# Interface mutations in a nanobody designed against a Rhodococcus nucleotidyltransferase domain-containing protein

Target sequence: MTGDPEIEHHSGKPRTADTDRLLAVLAAHRSGLRDLAHTYCARDIHVFGSVARGDAGPRSDIDLLASFNGPDYEQLMAMLGFAEQLTELLGVAVDVIARELSVDFVPGPTIALEM

Starting nanobody sequence: ELQLVESGGGLVQAGGSLTVSCAASGRIYNILLMAWSRQAPGKERELVAGINNAGKTNYADTVKGRFTISRDNAKNTLYLQMNSLKPEDTAMYYCAALERNPEDPNKVRGYWGQGTQVTVSG

Modelled complex:
């Protein structure tokens, strides 16, 4: 009935413990993350980088890609403010990249954050 | 990599003038955009002025005609000349920069400074 062939997982390797820890930090603060996203008008938020690849280490940041409103200097302000407040909320370093300021950037694997 | 350090803040009487500056240092590659923002106690951070790498400026309505943003590319320093200061201008003033990544030029990274306090009495 469910005749789909078993799909090999893209990583093929288990996620690191630090990857699991950082994903758990995001999950534990979902409501605060949602509130901050609303405050900064951050939309379509995706994790990328080492956490999304599954190879985060003890000192890895959480890297986020998001869209913001307004002209480029307003987007710069919003992405920096969002990163600062998320770092305070999560207790780990968060880097945020405004998608529209990095037009041709290809982030590799991403994980959409359900809000 | 890029570091931003603001200076020149202080206490000034209403109607007075003050210049704050922001020095960019470290490994500087390609700064696309710089801006000043400010945050007063109990208020949201707001954009004050921006300047891009072509020299085009933008100002918040509340500061137009009183504040002037400028950039000295040789010194990698951003300035904000503030004239006709009002108590409402009291805030922590933050420098921000957007830089193109030298190893992935499609990627950008943003930077804040630590801020410099401007207090307008009167």
């Amino acid at each position: 009935m469910t005749g789909d062939p078993e799909i090999e997982h893209h990583s093929g390797k288990p996620r690191t413990a630090d990857t699991d820890r950082l994903l758990a930090v995001l999950a534990a603060h979902r409501s605060g993350l949602r509130d901050l996203a609303h405050t900064y008008c951050a939309r379509d938020i995706h994790v990328f980088g080492s956490v999304a690849r599954g190879d985060a280490g003890p000192r890895s940041d959480i890297d986020l890609l998001a869209s913001f409103n307004g002209p480029d200097y307003e987007q710069l302000m919003a992405m920096l403010g969002f990163a600062e407040q998320l770092t305070e909320l999560l207790g780990v370093a968060v880097d945020v990249i405004a998608r529209e300021l990095s037009v041709d950037f290809v982030p590799g694997p991403t994980i959409a954050l359900e809000m | 990599e890029l570091q931003l350090v603001e200076s020149g803040g202080g206490l000034v009487q209403a109607g007075g003038s003050l210049t704050v500056s922001c020095a960019a240092s470290g490994r500087i590659y390609n700064i696309l955009l710089m801006a000043w923002s400010r945050q007063a106690p109990g208020k949201e951070r707001e954009l004050v002025a921006g300047i891009n790498n072509a020299g085009k400026t933008n100002y918040a309505d509340t500061v137009k005609g009183r504040f002037t943003i400028s950039r000295d590319n040789a010194k990698n320093t951003l300035y904000l000349q503030m004239n006709s200061l009002k108590p409402e201008d009291t805030a922590m003033y933050y420098c921000a920069a957007l830089e193109r990544n030298p190893e992935d030029p499609n990627k950008v990274r943003g930077y804040w400074g630590q801020g410099t306090q401007v207090t307008v009495s009167g």

The target is a nucleotidyltransferase domain-containing protein from Rhodococcus, and the binder is a 122-residue nanobody (VHH). Residues are numbered sequentially along each chain, not by an antibody scheme. All structures and binding changes described here are computational predictions rather than experimental observations.

Much of the site is helical and lies between target Asp72 and Glu84. In the starting design, binder Leu33 in CDR1 rests against target Asp72, Tyr73 and Leu76, and Asn58 in CDR2 also meets Tyr73. From the nanobody framework, Ser37, Leu47 and Trp112 gather around target Met77, while Arg45 forms a salt bridge with target Glu84. CDR3 extends from target Leu76 and Leu101 to a strand bearing Ile97 and a loop bearing Ser102, Asp104 and Phe105.

Each variant is built on and compared with the template, meaning the best design so far. The starting nanobody is the first template.

## Leu33 to Ile

Mutating Leu33 to Ile is predicted to be unfavorable for binding. Isoleucine keeps this CDR1 position against target Tyr73 and Leu76 and reaches Leu101, but it gives up Asp72. Binder Ala96 also loses contact with target Leu76. Since the two side chains are isomers, the cost probably comes from shape, with isoleucine branching closer to the backbone. Leu33 is retained.

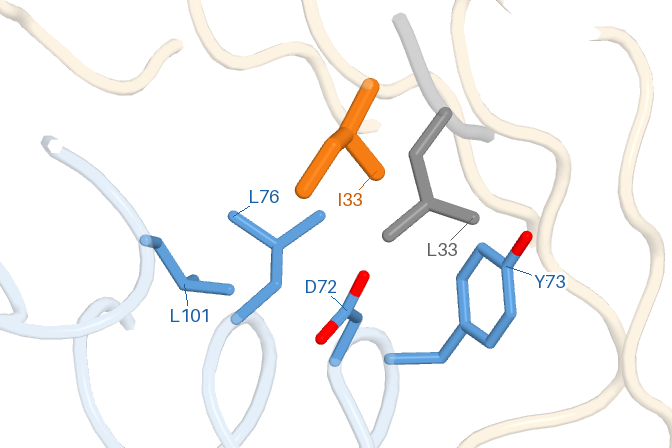
Binder Leu33 to Ile, with the old side chain in gray, the new one in orange, and target Asp72, Tyr73, Leu76 and Leu101 in blue. The close-ups each come from a single predicted structure, whose polar contacts are dashed; the description keeps to bonds found in a majority of the models.

## Ala96 to Leu and Gly110 to Trp

According to the prediction, the variant with Ala96 to Leu and Gly110 to Trp binds far worse than the template. In the template's CDR3, Ala96 sits against target Leu76, and Gly110 grazes target Leu76, Met79 and Leu80. The variant cannot be placed reliably on the target, so its contacts are unknown. The added bulk may keep CDR3 from settling against the helix, although the effects of the two mutations cannot be separated. Neither is kept.

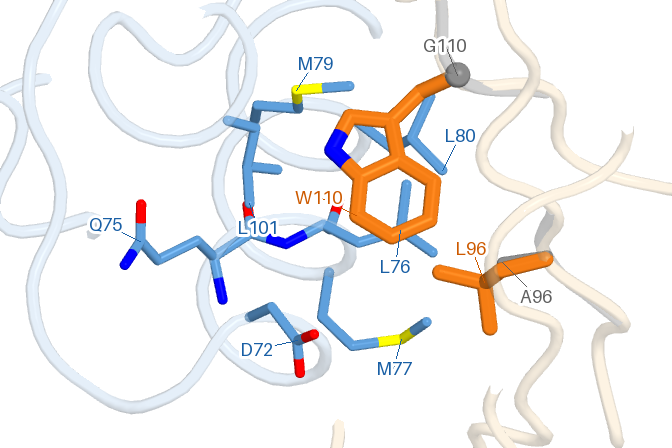
Binder Ala96 to Leu and Gly110 to Trp, laid onto the template's pose near target Leu76, Met77, Met79 and Leu80.

## Lys107 to Arg

With Lys107 mutated to Arg, predicted affinity increases relative to the template. This CDR3 lysine lies against target Ile97 and Phe105. Arginine preserves both contacts, adds target Phe48 and forms a salt bridge with target Asp95. Its flat, charged guanidinium group plausibly suits a patch where aromatic and acidic residues lie together. The Arg107 variant becomes the template.

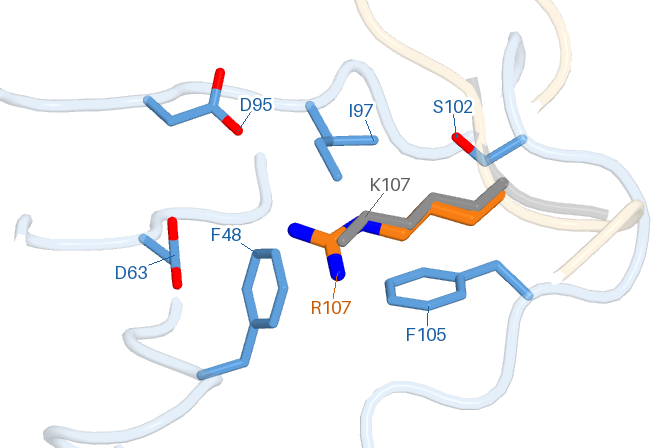
Binder Lys107 to Arg among target Phe48, Asp63, Asp95, Ile97, Ser102 and Phe105.

## Asn58 to Ser and Val108 to Leu

Asn58 to Ser and Val108 to Leu, applied together, yield a binder predicted to be looser. In CDR2, serine touches and hydrogen-bonds to target Tyr73, as asparagine does. In CDR3, leucine keeps valine's contacts with target Leu101 and Ser102 and makes a backbone hydrogen bond to Ser102. These contacts do not explain the decline, which could come from either mutation. The template is unchanged.

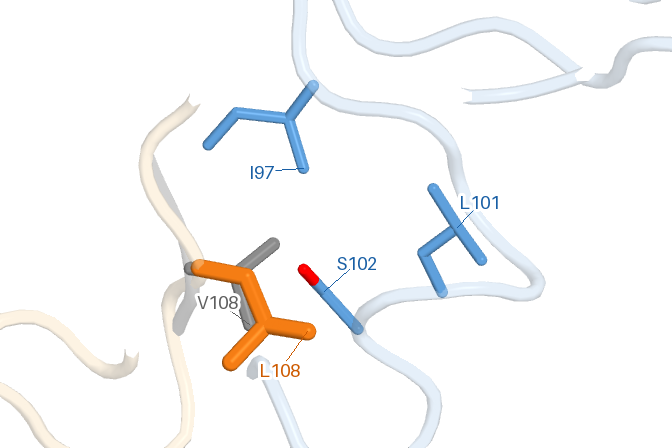
Binder Val108 to Leu beside target Ile97, Leu101 and Ser102.

## Asp104 to Gln and Asn106 to Arg

Benchmarked against the template, the variant with binder Asp104 to Gln and Asn106 to Arg ranks about equally for predicted binding. Both positions are in CDR3. Binder Asp104 only brushes target Phe105, and glutamine makes no lasting contact. Binder Asn106 lies against the target's own Asp104, and arginine extends that contact to Phe105 without forming a salt bridge. The more positive loop brings no evident benefit, and neither mutation is carried forward.

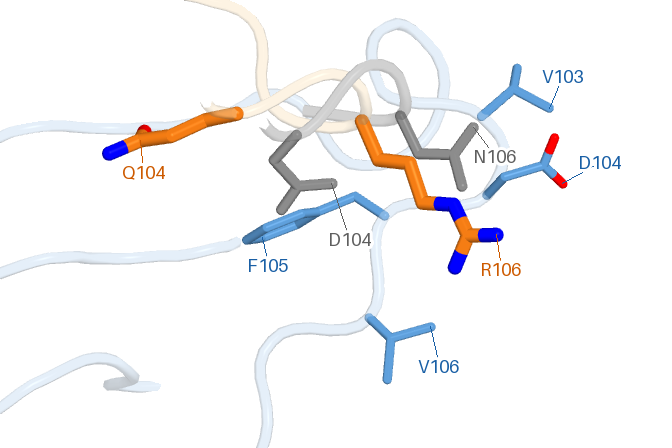
Binder Asp104 to Gln and Asn106 to Arg near target Val103, Asp104, Phe105 and Val106.

## Asp104 to Tyr

Mutating binder Asp104 to Tyr is essentially neutral for predicted binding. An aromatic ring could in principle stack with target Phe105, but tyrosine loses the aspartate's marginal contact and finds no stable partner. Together with the glutamine result, this suggests that the position contributes little to the interface. The template keeps Asp104.

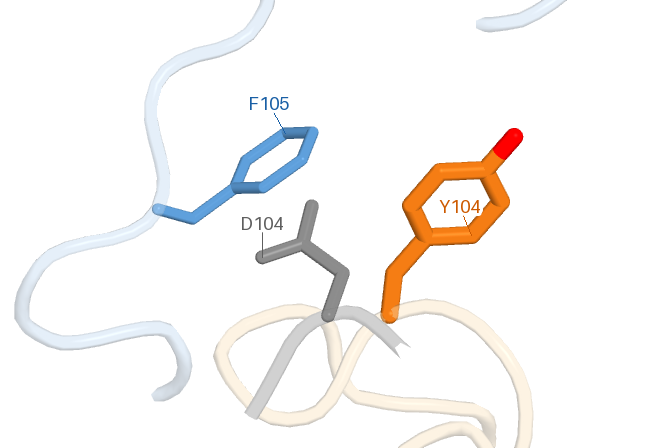
Binder Asp104 to Tyr, shown with target Phe105.

## Gly110 to Asn

The Gly110 to Asn variant is predicted to bind far worse than the template. Glycine lightly touches target Leu76, Met79 and Leu80, whereas the asparagine variant has no trustworthy bound structure. This time the loss belongs to position 110 alone. Both asparagine and the earlier tryptophan may lack room against the helix, or CDR3 may need a backbone conformation that glycine adopts most easily. Gly110 stays.

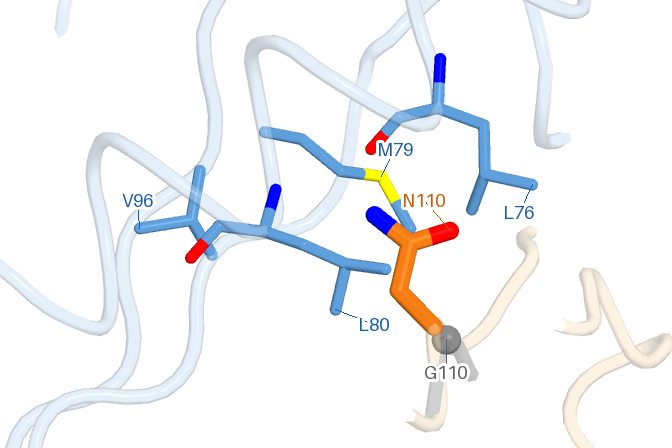
Binder Gly110 to Asn, laid onto the template's pose beside target Leu76, Met79, Leu80 and Val96.

## Asn58 to Asp and Glu99 to Gln

With Asn58 to Asp and Glu99 to Gln on the binder, computed affinity roughly matches the template's. Aspartate remains against target Tyr73 but lacks asparagine's hydrogen bond to it. At CDR3 position 99, neither glutamate nor glutamine engages the target consistently. The hydrogen bond therefore appears dispensable, unless the two mutations offset each other. The pair is not adopted.

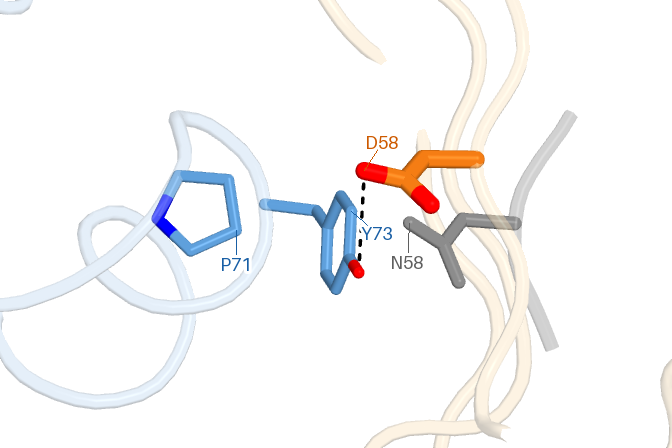
Binder Asn58 to Asp next to target Pro71 and Tyr73.

## Leu33 to Ser

Leu33 to Ser yields a far looser binder in the prediction. Serine hydrogen-bonds to target Asp72 but surrenders leucine's packing against Asp72, Tyr73 and Leu76. Binder Leu47 also separates from target Tyr73, and binder Ala96 from target Leu76. A small polar group seems unable to replace the nonpolar bulk that supports this part of the interface. The template keeps Leu33.

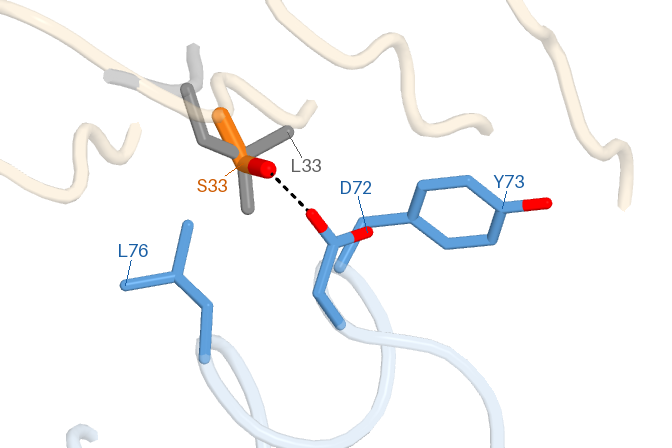
Binder Leu33 to Ser with target Asp72, Tyr73 and Leu76.

## Asn106 to Glu

Compared with the template, the Asn106 to Glu variant ranks lower for predicted binding. Asparagine contacts target Asp104, and glutamate contacts both Asp104 and Phe105. Arginine reaches the same residues in the earlier double variant with no net penalty, so length is an unlikely cause. Repulsion between the new carboxylate and target Asp104 is a more plausible one. Asn106 is retained.

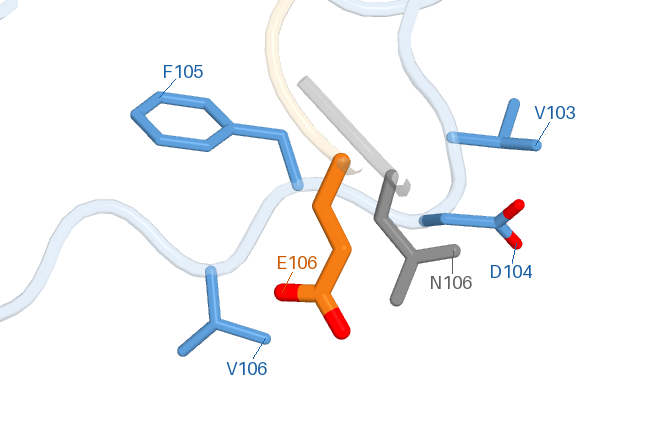
Binder Asn106 to Glu alongside target Val103, Asp104, Phe105 and Val106.

## Asn58 to Asp and Pro105 to Gly

The combination of Asn58 to Asp and Pro105 to Gly is predicted to be favorable for binding. Aspartate again touches target Tyr73 without the hydrogen bond. In CDR3, Pro105 has no persistent target contact, while glycine skims target Asp104, Phe105 and Val106. Nearby, binder Leu98 gains target Met79, and binder Val108 shifts from target Leu101 to Ile97.

Removing the rigid proline ring may let CDR3 settle differently. The neutral result for the previous Asp58 variant fits this reading, but Gly105 is not tested alone, so the gain belongs to the pair. Both mutations join Arg107 in the template.

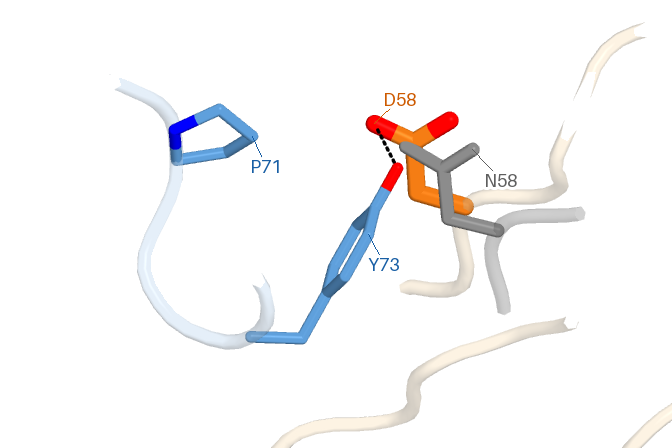
Binder Asn58 to Asp, shown with target Pro71 and Tyr73.

## Gly50 to Ile

According to the prediction, the Gly50 to Ile variant binds far worse than the template. This CDR2 glycine makes only glancing contact with target Tyr73. Isoleucine packs directly against the tyrosine, but binder Leu33 and Asp58 both lose it, and binder Val108 loses target Ile97. The new side chain probably fills space that the ring needs in order to sit among its other partners. Gly50 stays.

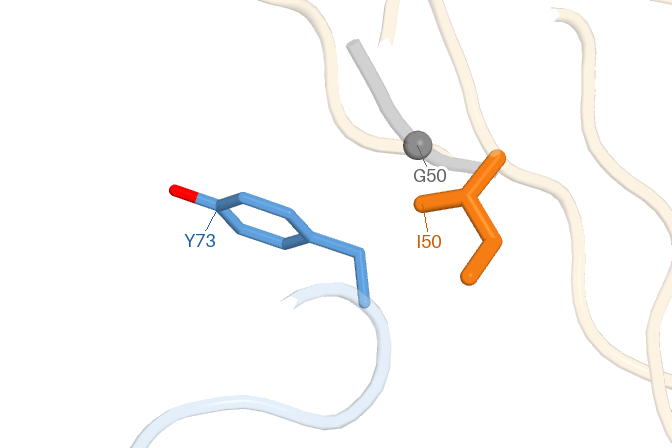
Binder Gly50 to Ile beside target Tyr73.

## Leu33 to Met and Lys56 to Asn

With Leu33 to Met and Lys56 to Asn, modelled affinity rises above the template's. Methionine preserves leucine's contacts with target Asp72, Tyr73 and Leu76. In CDR2, Lys56 has no stable target partner, whereas Asn56 makes a backbone hydrogen bond to target Tyr73. The salt bridge between binder Arg45 and target Glu84, present at the start but absent from the template, returns.

Flexible, unbranched methionine may fit the helix well, and asparagine may help orient the CDR2 backbone, but their contributions are not separated. Both mutations enter the template.

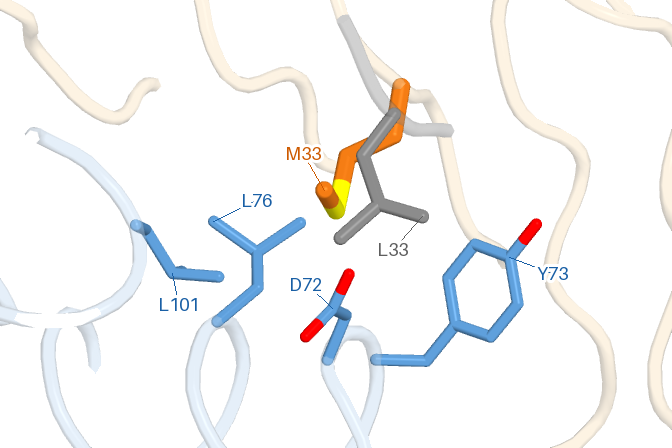
Binder Leu33 to Met among target Asp72, Tyr73, Leu76 and Leu101.

## Met33 to Ile and Gly50 to Val

Met33 to Ile and Gly50 to Val, applied to this template, yield a binder expected to be far looser. Isoleucine keeps target Asp72 and Leu76 but loses Tyr73, while valine presses on that tyrosine where glycine hardly meets it. Binder Asp58 also loses Tyr73, binder Leu47 loses target Met77, and a salt bridge from binder Arg100 to target Asp104 breaks. Earlier results with isoleucine at each position suggest that both mutations could contribute. Neither is kept.

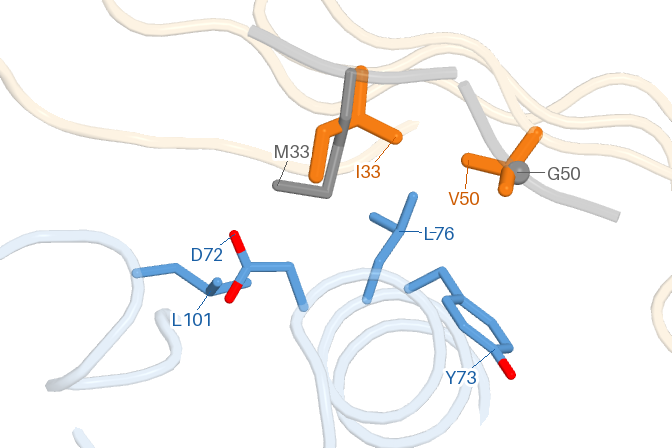
Binder Met33 to Ile and Gly50 to Val with target Asp72, Tyr73, Leu76 and Leu101.

## Gly50 to Glu

Benchmarked against the template, the Gly50 to Glu variant ranks far lower for predicted binding. Glutamate turns glycine's faint contact with target Tyr73 into direct packing. Meanwhile, binder Asp58, Arg45 and Leu98 lose target Tyr73, Glu84 and Met79, respectively. Isoleucine, valine and glutamate at position 50 all coincide with Asp58 parting from Tyr73, which points to crowding more than polarity. The template is unchanged.

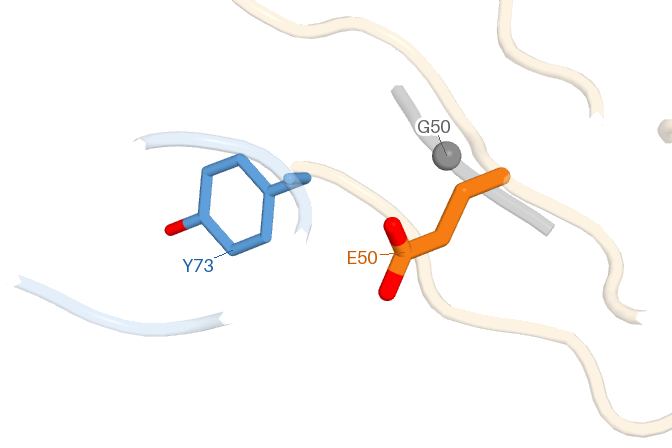
Binder Gly50 to Glu next to target Tyr73.

## Thr57 to Leu and Arg109 to Asn

Together, Thr57 to Leu and Arg109 to Asn are about neutral for computed binding. Either residue at CDR2 position 57 only grazes target Tyr73. In CDR3, asparagine reduces Arg109's salt bridge with target Asp95 to a slight touch. Elsewhere, binder Asn56 gains a hydrogen bond to target Tyr73, and binder Val108 loses target Ile97. These changes may cancel, or the bridge may matter little because binder Arg107 also pairs with Asp95. Neither mutation is carried forward.

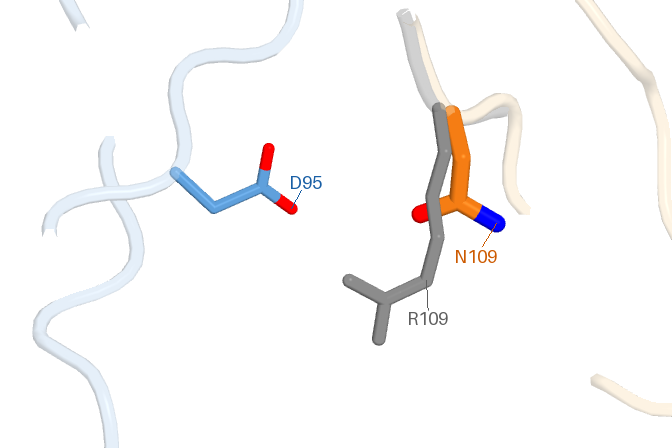
Binder Arg109 to Asn with target Asp95.

## The final design

Best overall sequence: ELQLVESGGGLVQAGGSLTVSCAASGRIYNILMMAWSRQAPGKERELVAGINNAGNTDYADTVKGRFTISRDNAKNTLYLQMNSLKPEDTAMYYCAALERNPEDGNRVRGYWGQGTQVTVSG

This design carries Leu33 to Met, Lys56 to Asn, Asn58 to Asp, Pro105 to Gly and Lys107 to Arg. It is predicted to bind far better than the starting nanobody, and its interface is modelled with confidence.

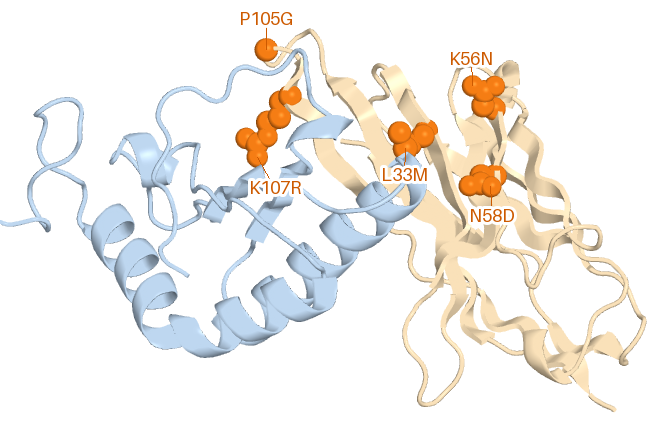
The final complex, with the target in pale blue, the binder in pale orange, and side chains that differ from the start as orange spheres.

## What the target asks of a binder

The predictions favor a binder that surrounds target Tyr73 while leaving it room. Binder Met33, Leu47 and Asp58 pack against it, and Ile51, Asn52 and Asn56 supply backbone hydrogen bonds. Position 33 does best with methionine or leucine, worse with isoleucine and far worse with serine. Along the same helix, nonpolar binder residues Leu47, Leu98 and Trp112 cover target Leu76, Met77, Met79 and Leu80, and binder Arg45 pairs with target Glu84, although no variant tests these four positions.

At the target's strands, the predictions favor arginine at binder position 107. In the final design it combines packing on target Phe48, Ile97 and Phe105 with salt bridges to Asp63 and Asp95. On the binder, Gly105 with Asp58 and Met33 with Asn56 are supported as pairs, while positions 57, 99, 104 and 109 appear to tolerate the mutations tried.

The predictions disfavor glutamate at binder position 106, beside target Asp104, and the pairing of binder Ser58 with Leu108. Above all, they favor keeping binder Gly50 and Gly110: these residues make little contact themselves, yet every variant that replaces either is predicted to bind far worse.